# Editing a nanobody against a SnoaL-like domain-containing protein

The target is a SnoaL-like domain-containing protein.

Target sequence: MAEHNKIILEKANAAVTAGDYEAFLSFCTENTRWVFVGDRILQGKDAVREYMSVTYLEPPKFRVEHFIAEGDFVTAIGSISMKDADGEMKAYAYCDVWRFQEGKMAELKAFVIEVDAMS

Starting nanobody, numbered sequentially along its chain: QWQLVESGGGLVQAGGSLRLSCTASGFTFSKYLMAWYRQTAGNEREWVAFIRNDGKILYAKSVKGRFTISRDNAKNTVYLQMNSLKPEDTAVYYCATRKAGSILRSKIHWGQGTPVTVSS

All structures and outcomes here are computed predictions, untested by experiment.

## Arg105Lys

On this prediction, Arg105Lys would leave binding about the same. In the binder's CDR3 loop, lysine keeps arginine's backbone hydrogen bond to target Asp39 and its packing against Arg40. The other contacts with Asp39 disappear at no evident cost. The starting design stays.

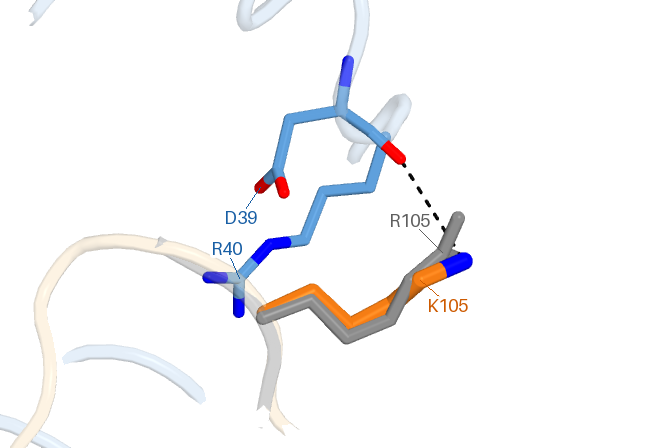
Arg105Lys beside target Asp39 and Arg40, with the old side chain gray, the new one orange and target residues blue. Only one of the repeated predictions is pictured each time, with dashes for its possible hydrogen bonds; the text goes by what most predictions agree on, which may be fewer bonds.

## Gly101Phe

The predicted effect of Gly101Phe on binding is a reduction. In CDR3, Gly101 forms a backbone-to-backbone hydrogen bond with target Val54. A bulky ring may obstruct that close approach, but the mutant cannot be placed reliably on the target, so its contacts are unknown. Glycine stays.

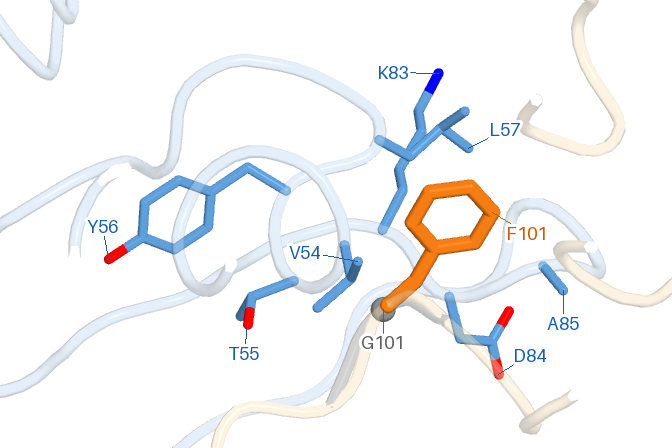
Gly101Phe with target Val54 to Leu57 and Lys83 to Ala85.

## Arg98Lys, Leu104Tyr and Arg105Lys

If the binder takes on Arg98Lys, Leu104Tyr and Arg105Lys, all in CDR3, its engagement with the target is predicted to be greatly enhanced. Where Leu104 touched only target Val112, Tyr104 also packs against Asp39 and Tyr92. It hydrogen-bonds to the target backbone at Val112 and Glu114, and through its own backbone to Arg40.

Binder Lys98 keeps the salt bridge with target Glu50 without arginine's close approach to the like-charged target Arg40, while binder Lys105 behaves as before. Tyrosine's reach and reduced repulsion may both help, but this mutant cannot separate them. All three edits are carried forward.

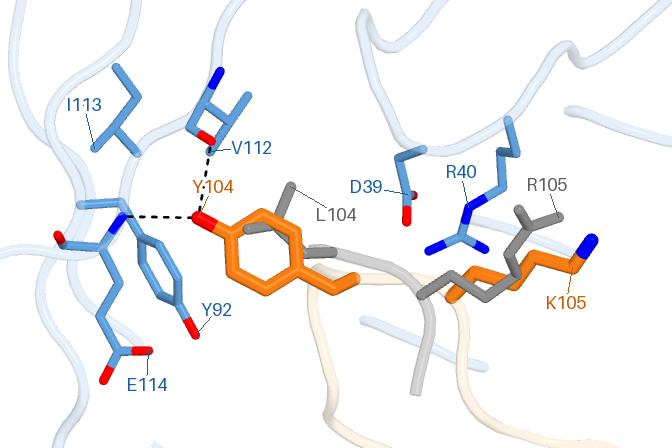
Leu104Tyr and Arg105Lys among target Asp39, Arg40, Tyr92 and Val112 to Glu114.

## Leu58Tyr

For Leu58Tyr, the prediction is weakened binding relative to the best design so far. This CDR2 residue trades packing against target Arg49 and Glu50 for Ser53, and binder Ile103 loses touch with target Thr55. The exchange appears unfavorable in this setting, and leucine stays.

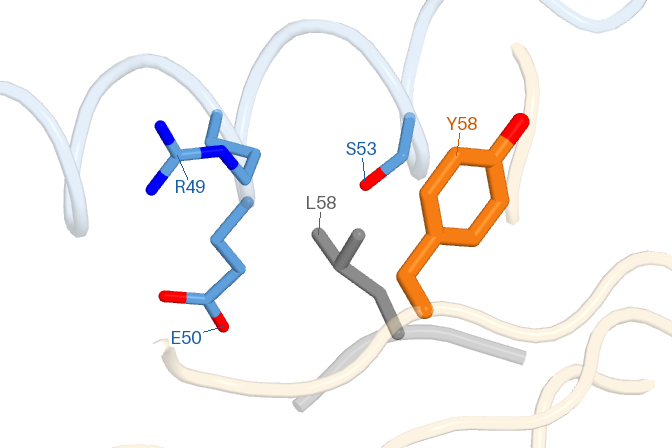
Leu58Tyr near target Arg49, Glu50 and Ser53.

## Tyr104Val

Once Tyr104Val is in the sequence, predicted affinity is much lower. Valine retains only the packing against target Tyr92, losing Asp39, Val112 and all of tyrosine's hydrogen bonds. Neighboring binder residues gain contacts without making up the loss. This isolated edit suggests that the site rewards a long side chain with a polar tip, and Tyr104 stays.

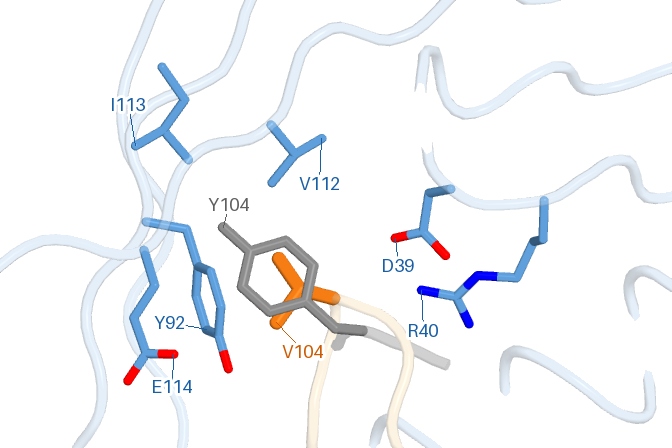
Tyr104Val with target Asp39, Arg40, Tyr92 and Val112 to Glu114.

## Phe50Leu

Phe50Leu is worth a look, because it improves modelled binding. In CDR2, phenylalanine lay against Glu50, Ser53 and Val54 on a target helix, whereas leucine touches only Glu50. The gains appear in the binder's framework: Tyr37 now packs against and hydrogen-bonds to target Glu50, and Trp47 reaches target Asp46. Removing the ring may let the framework settle against the helix. The edit is kept.

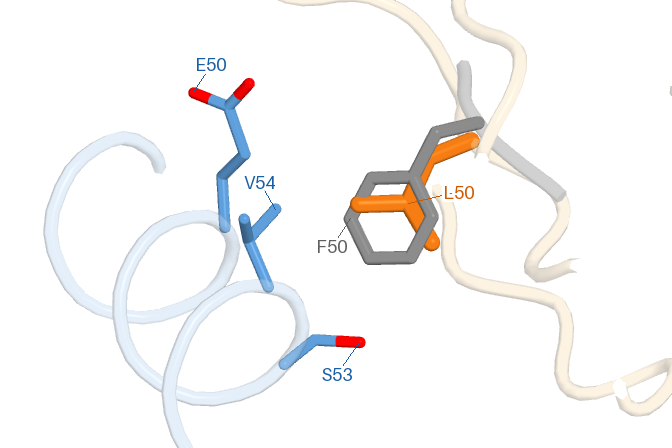
Phe50Leu facing target Glu50, Ser53 and Val54.

## Lys99Leu, Gly101Ala and Ser102Leu

On this prediction, Lys99Leu, Gly101Ala and Ser102Leu together would make binding far weaker. Beforehand, Lys99 rests against target Ala85, Gly101 bonds to target Val54, and Ser102 only grazes the surface. No dependable binding arrangement emerges for the mutant. Added hydrophobic bulk may disturb CDR3, but no single edit can be blamed, and none is kept.

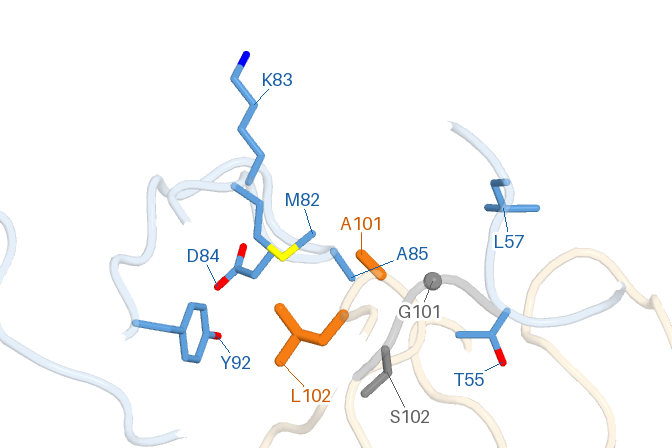
Gly101Ala and Ser102Leu with target Thr55, Leu57, Met82 to Ala85 and Tyr92.

## Leu50Phe, Lys56Tyr and Tyr104Leu

The computed effect of Leu50Phe, Lys56Tyr and Tyr104Leu on binding, judged against the best design so far, is a large reduction. Binder Phe50 regains its helix contacts, while the framework's gains at target Glu50 and Asp46 vanish. The binder's new Tyr56 packs against target Ser53, which lysine only brushed. Binder Leu104 loses target Tyr92 and the hydrogen bonds to Val112 and Glu114. The two reversions plausibly explain the drop, and the mutant is discarded.

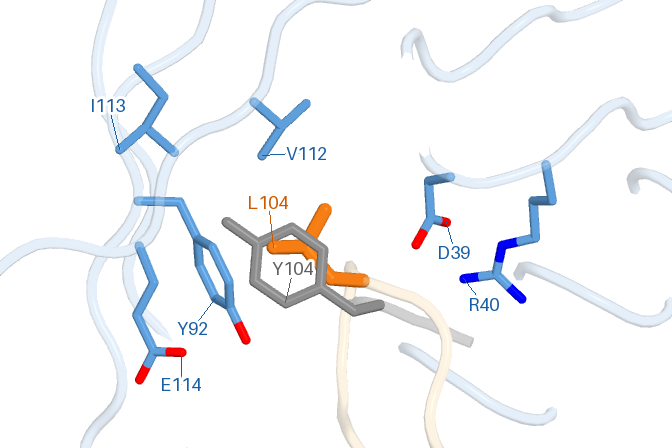
Tyr104Leu beside target Asp39, Arg40, Tyr92 and Val112 to Glu114.

## Lys98Trp

If the binder takes on Lys98Trp, its engagement is expected to be severely impaired. Tryptophan still lies against target Val54, but its uncharged ring cannot replace the salt bridge to Glu50. Binder Tyr37 also stops packing against that glutamate. Lost charge and added bulk may both matter, and Lys98 stays.

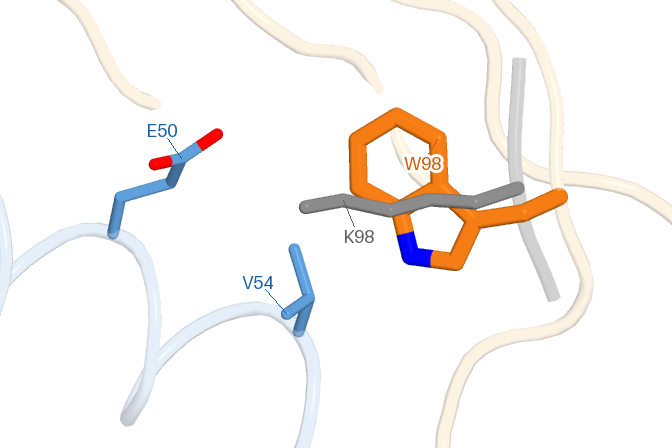
Lys98Trp next to target Glu50 and Val54.

## Gly101Ala, Tyr104Phe and Lys105Tyr

For Gly101Ala, Tyr104Phe and Lys105Tyr, the prediction is greatly weakened binding. The binder shifts on the target, and its Ala101 holds no stable contact. Phe104, lacking the hydroxyl, loses the hydrogen bonds to target Val112 and Glu114, while Tyr105 gives up target Asp39 and merely skims Arg40. The cost cannot be divided among the edits, and all are dropped.

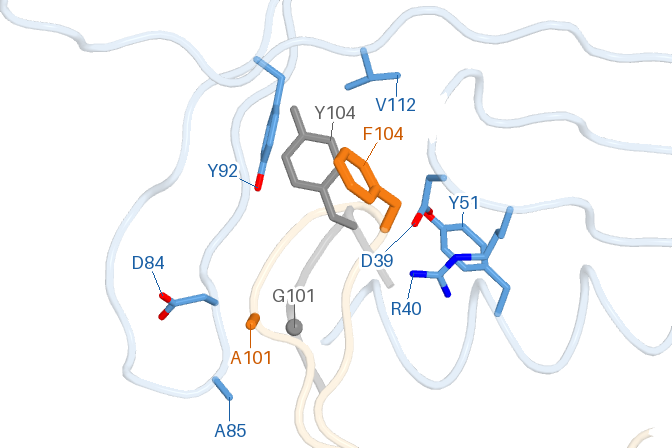
Tyr104Phe and Gly101Ala with target Asp39, Arg40, Tyr51, Asp84, Ala85, Tyr92 and Val112.

## Leu58Tyr alongside Leu50

Once Leu58Tyr is in a sequence that carries Leu50, predicted affinity is higher. Tyrosine again moves to target Ser53, but the leucine it replaces now touches only target Arg49, so it may have less to give up. Binder Leu50 also loses its packing against target Glu50, and the contacts do not fully explain the gain.

The edit is kept. It hurt alongside binder Phe50, which shows why a rejected edit can deserve another try after a nearby residue changes.

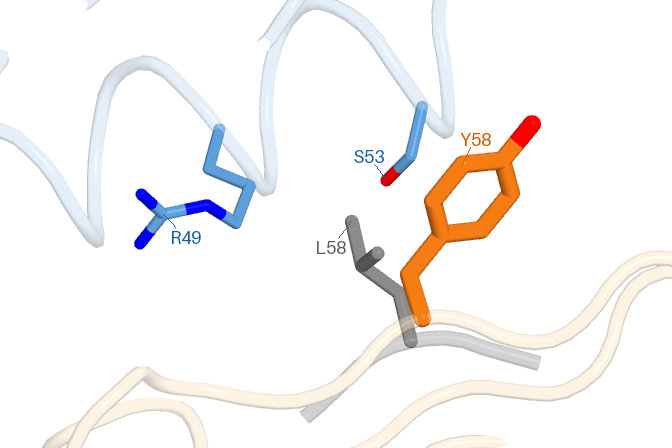
Leu58Tyr with target Arg49 and Ser53.

## Tyr32Arg, Leu50Phe and Lys99Glu

The combination of Tyr32Arg, Leu50Phe and Lys99Glu is worth a look, because it sharply impairs modelled binding. Position 32, in CDR1, makes no lasting contact either way. Binder Phe50 meets target Glu50 and Val54 in place of Ser53, and binder Tyr37 again loses its packing. Glu99 only brushes target Ala85, perhaps repelled by the acidic residues of that loop. The individual effects are unresolved, and none of the edits is kept.

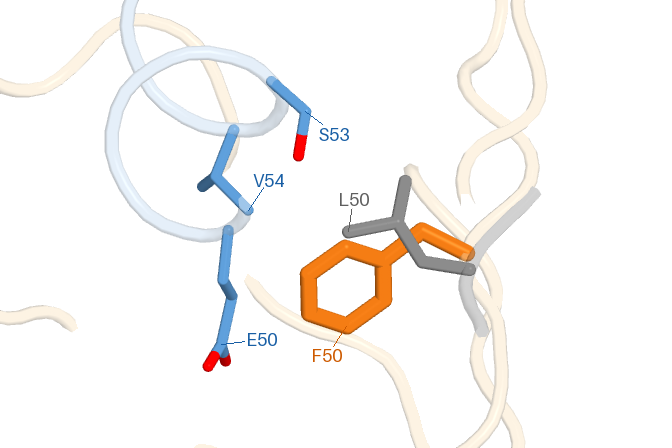
Leu50Phe beside target Glu50, Ser53 and Val54.

## Ser102Lys

On this prediction, Ser102Lys would make binding weaker. Neither residue makes much contact, so the effect seems indirect. Binder Ile103 loses target Thr55, and binder Tyr104 loses its packing against target Tyr92 and its hydrogen bond to Val112. New contacts, including a salt bridge from binder Lys99 to target Asp86, apparently fail to compensate. Serine stays.

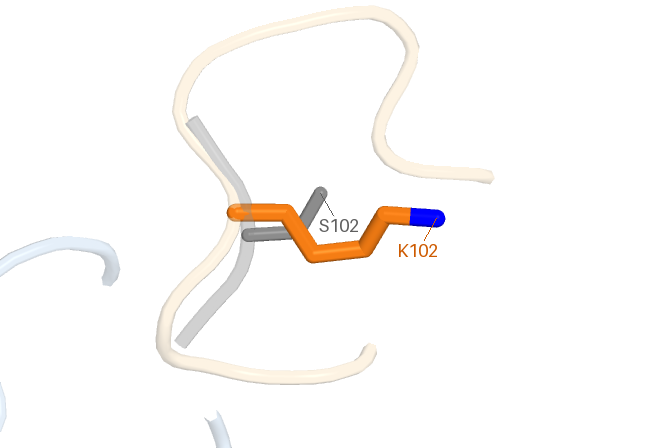
Ser102Lys, with no target residue near enough to draw.

## Gly101Gln

The predicted effect of Gly101Gln on binding is a large reduction. The backbone bond to target Val54 is lost, and glutamine only grazes target Asp84 and Lys90. Binder Ile103 and Tyr104 lose contacts too, suggesting that the loop is unseated, although salt bridges form elsewhere. Glycine stays.

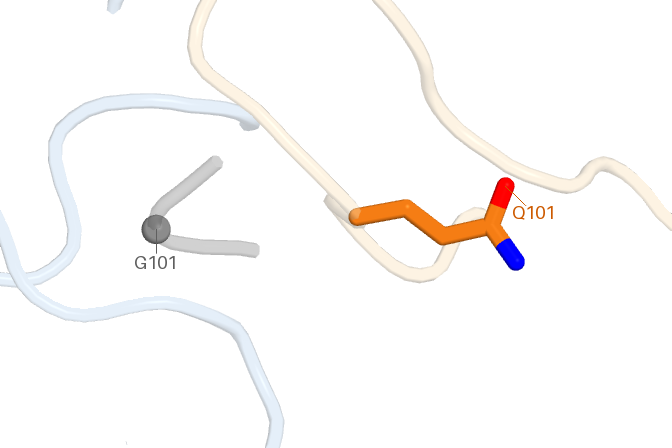
Gly101Gln, with the old binder overlaid on the new pose and no target residue near enough to draw.

## Leu50Ile

If the binder takes on Leu50Ile, its engagement is expected to be impaired. Leucine packs against target Ser53, whereas isoleucine only skims Glu50, Ser53 and Val54. The two side chains are the same size, so shape is the probable difference. Leucine stays.

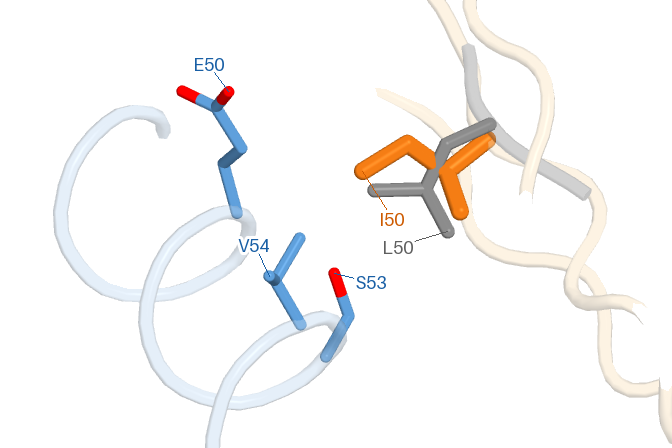
Leu50Ile facing target Glu50, Ser53 and Val54.

## Gly101Ala

For Gly101Ala alone, the prediction is weakened binding. Alanine keeps the bond to target Val54 and adds packing against Leu57, Asp84 and Ala85, while binder Ile103 loses target Thr55. Extra contacts need not help: even a methyl group may strain a loop shape that glycine adopts easily. The edit is dropped.

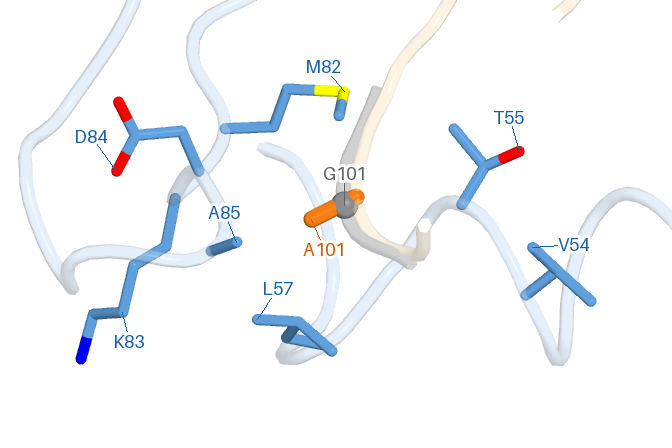
Gly101Ala among target Val54, Thr55, Leu57 and Met82 to Ala85.

## Leu50Val

Once Leu50Val is in the sequence, predicted affinity is essentially unchanged. Valine packs against target Val54 instead of Ser53, apparently an even trade. Since valine branches near the backbone as isoleucine does, branching alone cannot explain isoleucine's result. Leucine stays.

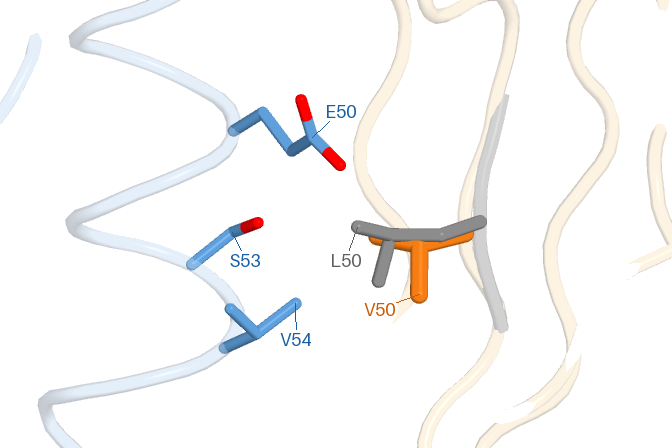
Leu50Val near target Glu50, Ser53 and Val54.

## Lys105Arg

Lys105Arg is worth a look, because it hardly moves modelled binding. Arginine reproduces lysine's hydrogen bonds with target Asp39 and its packing against Asp39 and Arg40. Either long, positive side chain seems to serve, and lysine stays.

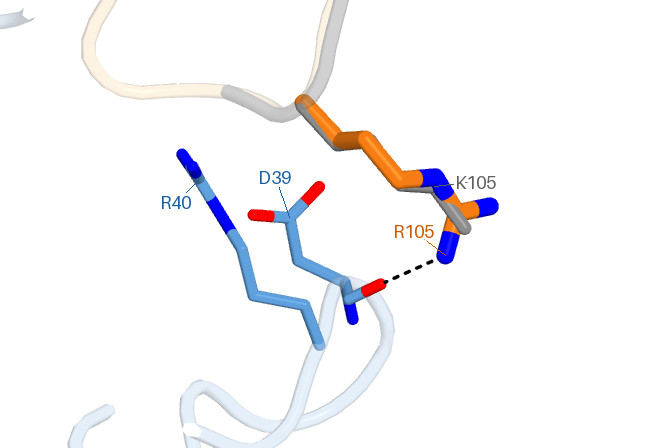
Lys105Arg beside target Asp39 and Arg40.

## What this target wants from a binder

The best design overall carries Phe50Leu, Leu58Tyr, Arg98Lys, Leu104Tyr and Arg105Lys. It is predicted to bind far better than the starting design, and its interface is modelled with confidence.

Final sequence: QWQLVESGGGLVQAGGSLRLSCTASGFTFSKYLMAWYRQTAGNEREWVALIRNDGKIYYAKSVKGRFTISRDNAKNTVYLQMNSLKPEDTAVYYCATKKAGSIYKSKIHWGQGTPVTVSS

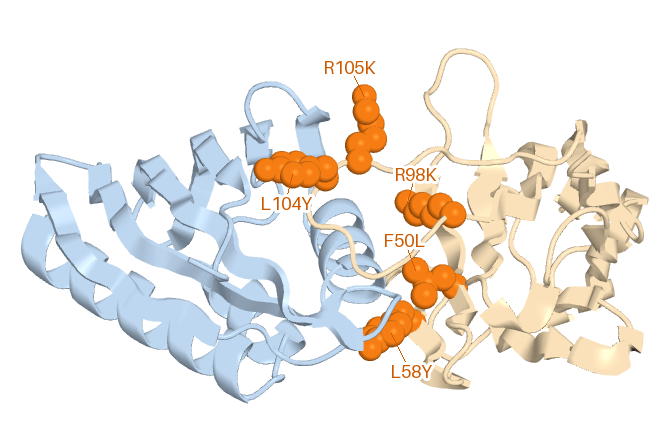
The final complex, with the target pale blue, the binder pale orange and side chains that differ from the start as orange spheres.

Along the target's strands, the predictions favor a CDR3 with tyrosine at 104, packing against target Asp39, Tyr92 and Val112 and hydrogen-bonding to the nearby backbone. Binder Ile103, never varied, supplies hydrophobic contact beside it, and position 105 accepts lysine or arginine.

Against the target's helix, they favor a positive residue at binder position 98 to pair with target Glu50, and glycine at 101 to meet the backbone of target Val54. Leucine or valine suits binder position 50, and with leucine there, tyrosine is preferred at 58. Framework Tyr37 and Trp47 also rest on this helix.

The predictions argue against replacing binder Gly101, shrinking Tyr104 to valine, or placing tryptophan at 98, lysine at 102, or phenylalanine or isoleucine at 50.